The starting design is a 94-residue helical minibinder that rests its first, second and fourth helices against a patch of helices and loops on arsenate reductase from Pseudomonadota. All structures and outcomes here are computed predictions, not laboratory measurements.

Target sequence: MNTVIYGIPNCDSVKKARSWFESQDLSYTFIDFRKTAPSPLQVGNWIAAVGEKVLLNKRSTTWKNLSDDDRLKAEKGNALALLVAHPTLIKRPVLEHEGATTVGFNATDYATKFGR

Starting binder: SRKLYEYYKGQSDEELKEFLRLMYAHIFGVEEKKISDEKLKLLVKILKSSDGDELIEKLQKGENDVMAGGLTPEEAEEEFEKFVKEAKKRVKSQ

Structure prediction before any mutation:
Amino acid sequence: MNTVIYGIPNCDSVKKARSWFESQDLSYTFIDFRKTAPSPLQVGNWIAAVGEKVLLNKRSTTWKNLSDDDRLKAEKGNALALLVAHPTLIKRPVLEHEGATTVGFNATDYATKFGR
Amino acid sequence: SRKLYEYYKGQSDEELKEFLRLMYAHIFGVEEKKISDEKLKLLVKILKSSDGDELIEKLQKGENDVMAGGLTPEEAEEEFEKFVKEAKKRVKSQ
Repeated sequence: MNTVIYGIPNCDSVKKARSWFESQDLSYTFIDFRKTAPSPLQVGNWIAAVGEKVLLNKRSTTWKNLSDDDRLKAEKGNALALLVAHPTLIKRPVLEHEGATTVGFNATDYATKFGR
Repeated sequence: SRKLYEYYKGQSDEELKEFLRLMYAHIFGVEEKKISDEKLKLLVKILKSSDGDELIEKLQKGENDVMAGGLTPEEAEEEFEKFVKEAKKRVKSQ
């Protein structure tokens, strides 16, 4: 019922997730990280659900441009402040559906979650 | 928010202060640097107490009330501080 996809609209994995929902005639809300930054509580909930290591996108340009101190803090379990300050470090898409959180798009996992 | 409480309950005091500083500042529109260390220490103590789950719930409620437009950030802070005041009595008696 309440399905939300968070991410950046031009990201390939986000496009695939949205196309998958539309192909299945499933409703969803899309939230662009750059227009509506997630709150610290929201990021905290995502960290609690999937873990900092899963949520953190170390392949992003933002990660590569961080200071050594910021990278060290994130790797030692203090990623919350960093992810709130730099939403582009959050792996996309983030899917919230009926209280469950996943990150990244996988068609098989989505099909299972939505009974397809 | 039981998951959120359980996750942060196990973190160091410094990590908890950072978490609480960010939450408080974001929700209530307060500058992070104006949140005293004494307040953060109190909030950490409450988080580690039997009131810890309720602390997280009250932060969530404050955010929801401000986002829904039912309360200003200042009004939401006043309601949150009522809880903190009561919880402070319980942690001081320990």

Helix 2 supplies most of the interface: the binder's E18, F19, L22, M23, H26 and I27 spread across the target's S39, P40, L41, L80 and A81. From helix 1, L4 lies against target G44 and N45, and Y7 against target I47 and A48. From helix 4, E63 reaches target S39 and L41.

Each mutant below carries one swap and is compared with the template, the best design up to that point.

## Mutant 1: E63L

Within the binder, E63L leaves predicted affinity about the same. On helix 4, glutamate hydrogen-bonds to target S39 and rests against L41. Leucine gives up the bond but keeps the L41 contact, which seems to suffice here. The starting design remains the template.

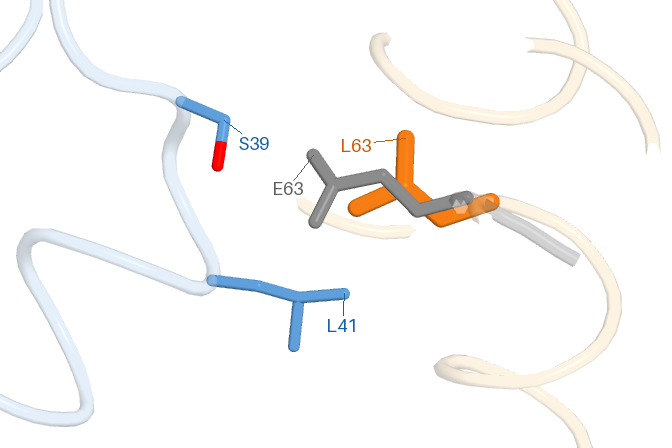
E63L beside target S39 and L41, with the old side chain gray, the new one orange and target residues blue. Dashes in these pictures mark polar contacts in a single prediction; the text counts only contacts that most of the models share.

## Mutant 2: F19I

F19I is predicted to benefit binding. Both side chains sit against target L80 from helix 2, so the contacts alone don't explain the gain. The smaller, branched isoleucine may simply fit this hydrophobic spot more comfortably. F19I joins the template.

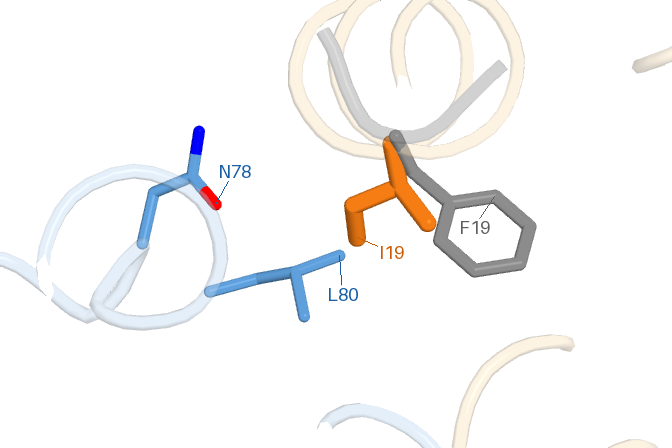
F19I with target N78 and L80.

## Mutant 3: E63S

Adding E63S should make binding weaker, according to the prediction. Serine loses the hydrogen bond to target S39 and only grazes L41. It is probably too short to do either of glutamate's jobs, and E63 stays.

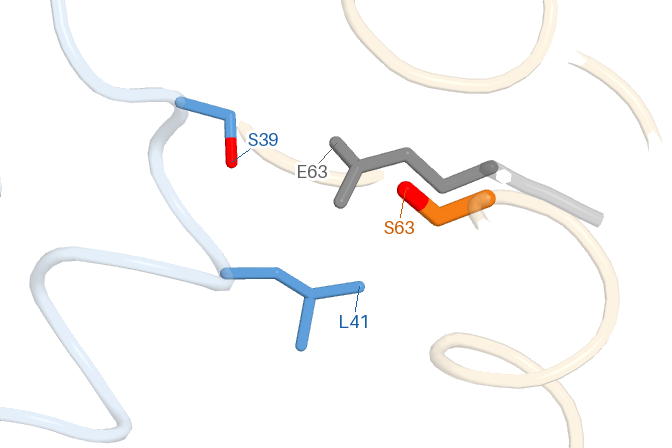
E63S with target S39 and L41.

## Mutant 4: Q60N

The Q60N swap lowers the binder's computed affinity. In the template, this helix 4 glutamine leans on target L41, whereas asparagine only skims L41 and N45. The amide is the same but the chain is one carbon shorter, which suggests that reach matters.

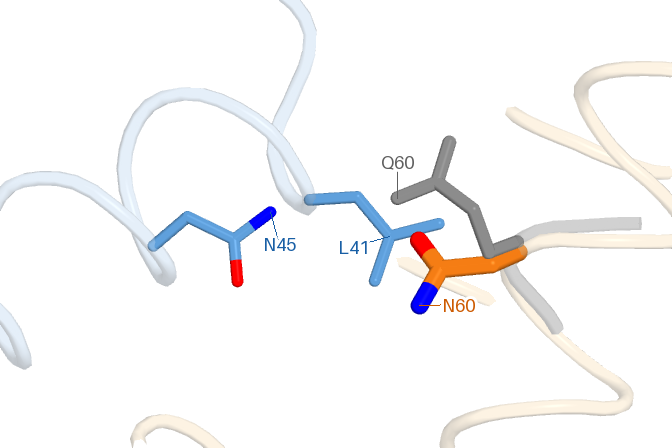
Q60N near target L41 and N45.

## Mutant 5: H26M

Relative to the template, H26M is expected to hurt binding. Histidine on helix 2 covers target S39 and P40; methionine keeps P40 but trades S39 for V84. A polar ring may suit the serine and proline pair better than a flexible, greasy chain does.

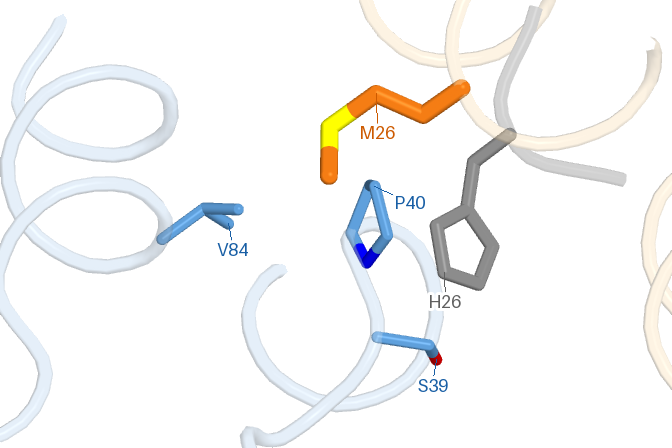
H26M with target S39, P40 and V84.

## Mutant 6: Y8L

Adding Y8L is predicted to make binding much tighter. Tyrosine on helix 1 touches target G44, yet leucine makes no lasting contact with the target. Nearby, binder Y7 trades target A48 for E52, and binder L4 lets go of target N45. One reading is that removing a bulky ring lets helix 1 settle into a better position. Y8L is carried forward.

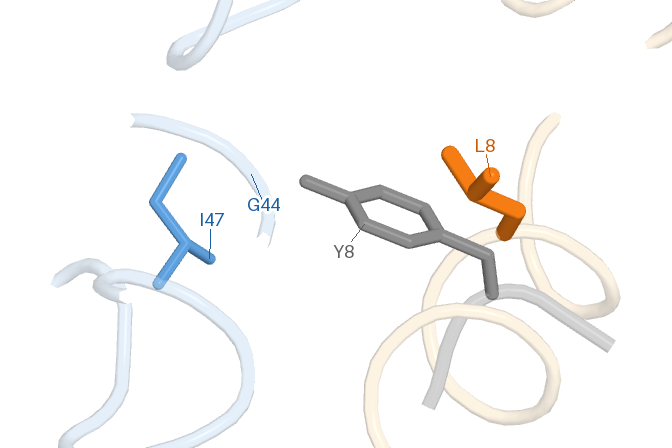
Y8L near target G44 and I47.

## Mutant 7: Y7W

The Y7W change does little to modelled affinity. Tyrosine now lies against target I47 and E52 and hydrogen-bonds to the latter. Tryptophan touches both and extends to target N78 and L80, but lacks the bond. The gain and loss may cancel, and the template keeps Y7.

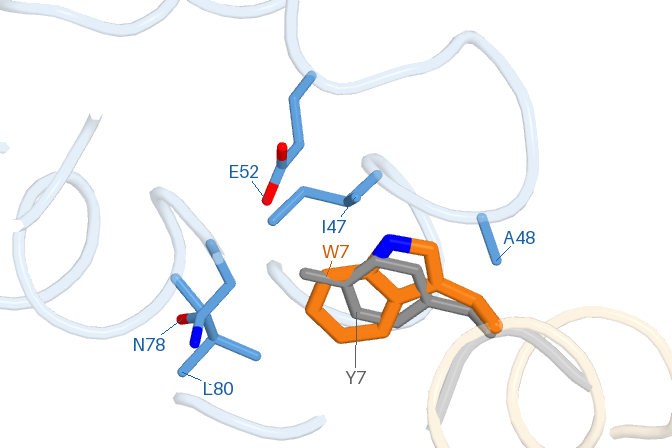
Y7W among target I47, A48, E52, N78 and L80.

## Mutant 8: L4R

L4R is predicted to be strongly detrimental to binding. Leucine covers target G44, where the lack of a side chain exposes the helix surface. Arginine instead hydrogen-bonds to target N45. Binder Y7 also leaves target E52, touching A48 and bonding to the G44 backbone. The new bonds apparently cannot repay the lost packing and the displaced tyrosine.

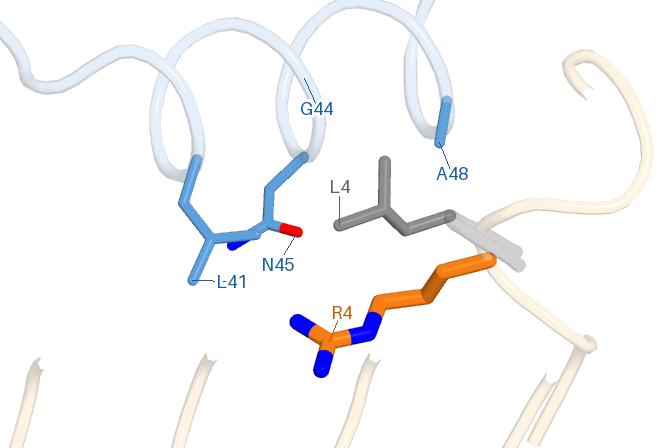
L4R with target L41, G44, N45 and A48.

## Mutant 9: L22V

With L22V added, binding is expected to weaken. Leucine on helix 2 spans target P40 and A81, while the shorter valine reaches only P40. Binder Q60 also loses target L41, although Y7 regains target A48. Thinner hydrophobic packing is a plausible cause, and L22 stays.

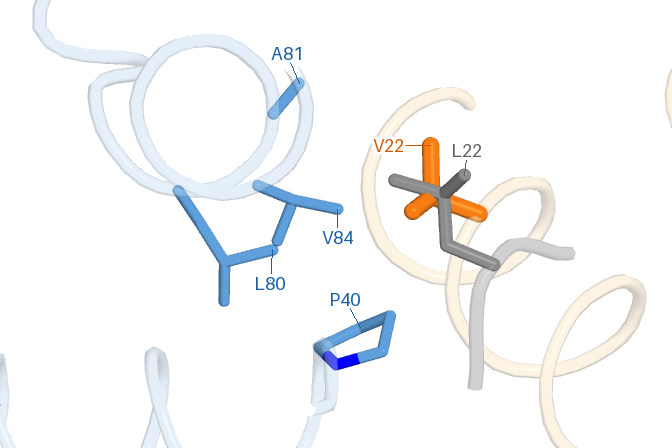
L22V with target P40, L80, A81 and V84.

## Mutant 10: K3L

Within the binder, K3L makes no real difference to predicted affinity. Lysine on helix 1 just brushes target A48, and leucine just brushes A48 and A49, while binder Y7 picks up target A48. The position seems too peripheral for a hydrophobic side chain to pay off, so the template is unchanged.

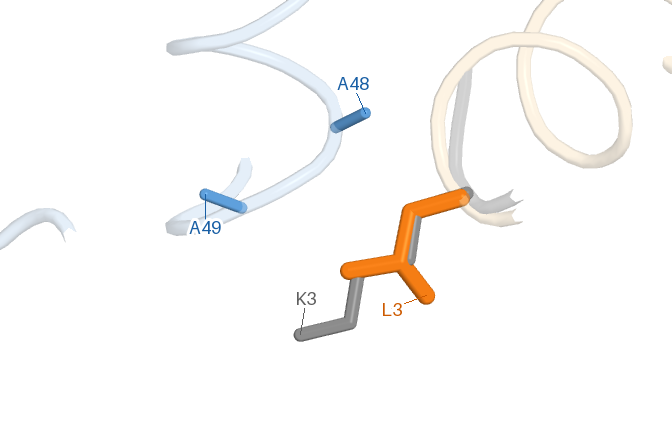
K3L near target A48 and A49.

## Mutant 11: L59E

L59E is expected to be very damaging to binding. The helix 4 leucine hardly touches target L41, but the mutant cannot be placed reliably on the target, leaving no new contacts to read. A charge here may disturb the binder's own packing or sit badly near the hydrophobic L41.

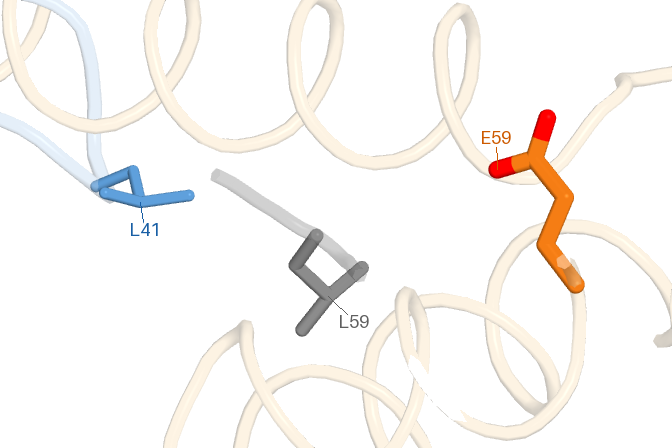
L59E laid onto the template's pose, beside target L41.

## Mutant 12: E63L

Adding E63L to the present template is predicted to make binding weaker. The hydrogen bond to target S39 goes again, and this time leucine makes only glancing contact with S39 and L41. With F19I and Y8L in place, the binder may sit so that leucine can no longer compensate through packing.

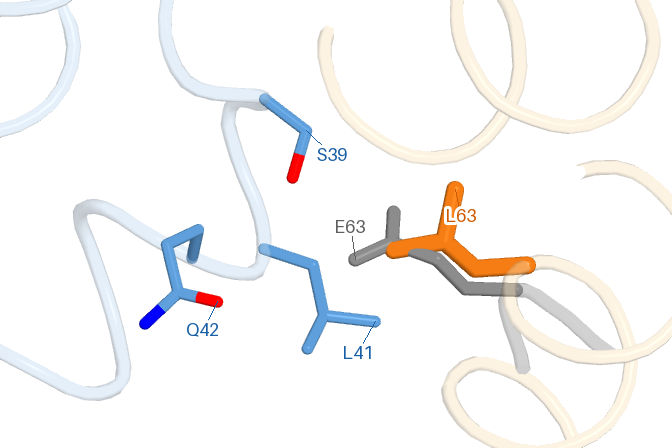
E63L with target S39, L41 and Q42.

## Mutant 13: E15N

The E15N swap increases computed affinity. Glutamate on helix 2 only skirts target K76, G77 and N78, whereas asparagine hydrogen-bonds to the K76 backbone and nestles against N78. Binder E14 gains packing and a salt bridge with target K76, though Q60 loses target L41. A short, neutral amide probably suits this stretch because it can donate a hydrogen bond, which a charged glutamate cannot. E15N enters the template.

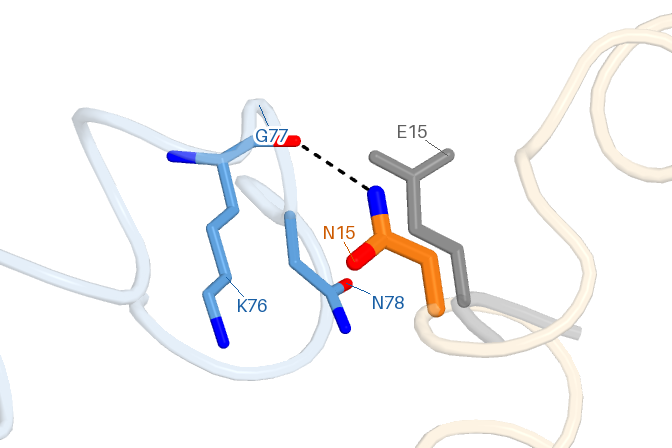
E15N with target K76, G77 and N78.

## Mutant 14: L22V

Relative to this template, L22V is predicted to be neutral. Valine again keeps target P40 and loses A81, and binder Y7 loses its packing against target E52. However, binder N15 adds a backbone hydrogen bond to target N78, and E18 meets target K73. These gains may offset a loss that was costly earlier. The template retains leucine.

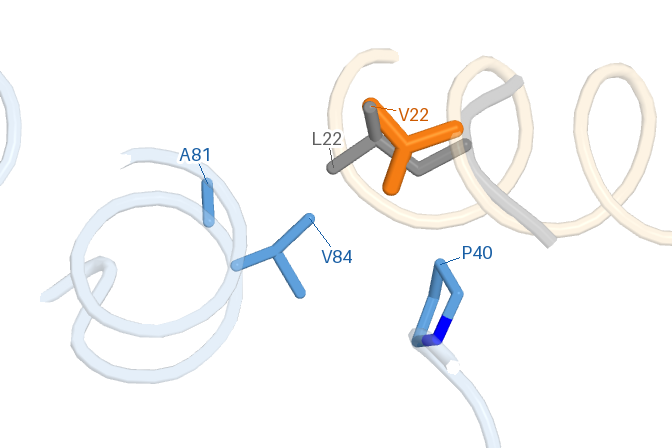
L22V with target P40, A81 and V84.

## Mutant 15: E14W

Adding E14W should leave modelled binding no different. Tryptophan on helix 2 still lies against target K76 but cannot form glutamate's salt bridge. Either the ring makes up for it or the bridge is worth little. The swap is not kept.

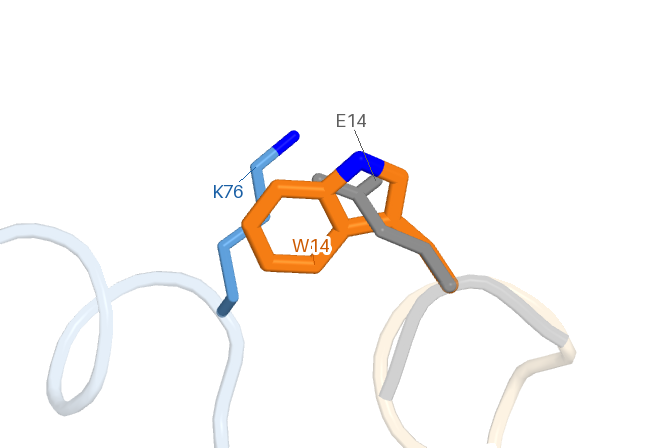
E14W beside target K76.

## Mutant 16: E14N

The E14N change leaves predicted affinity essentially unaltered. Asparagine loses both the salt bridge and the packing with target K76. Together with E14W, this suggests that the pairing adds little, as is common for salt bridges exposed to water. E14 remains.

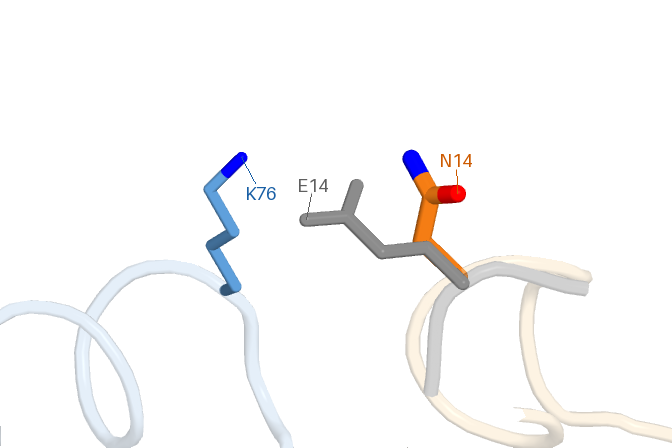
E14N beside target K76.

## Mutant 17: R21K

R21K is expected to be neutral for binding. Neither side chain holds a contact with the target from this helix 2 position, and the positive charge is preserved. Binder E18 loses a hydrogen bond to target N78 at no evident cost. The template stands.

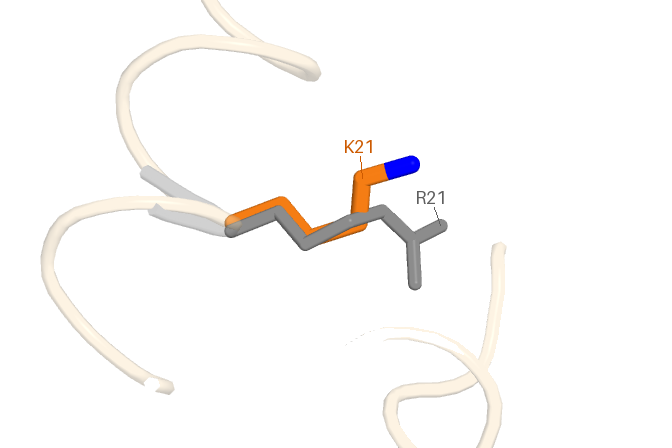
R21K, with no target residue close enough to be drawn.

## What this target wants

The best design combines Y8L, E15N and F19I. It has a confidently modelled interface and is predicted to bind far better than the start.

Final binder: SRKLYEYLKGQSDENLKEILRLMYAHIFGVEEKKISDEKLKLLVKILKSSDGDELIEKLQKGENDVMAGGLTPEEAEEEFEKFVKEAKKRVKSQ

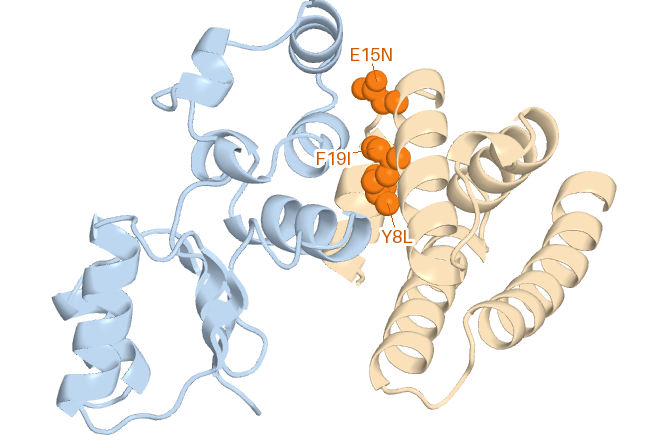
The final complex, with the target pale blue, the binder pale orange and the side chains changed by Y8L, E15N and F19I as orange spheres.

The predictions favor a hydrophobic center, with binder I19, L22, M23 and I27 covering target P40, L41, L80 and A81, though M23 and I27 are untested. Isoleucine beats phenylalanine at binder position 19, and leucine is safer than valine at 22. On helix 1, they favor L4 over target G44, leucine rather than tyrosine at 8, and an aromatic ring at 7 against target I47 and E52.

Around that center, they favor polar side chains of the right length: N15 at the target's K76 backbone, H26 and E63 at target S39, and Q60, which hydrogen-bonds to target N45 in the final model. Binder positions 3, 14 and 21 tolerate the swaps tried.

The changes to avoid are shorter side chains at binder positions 60 and 63, methionine at 26 and, above all, arginine at 4 or glutamate at 59 in place of leucine.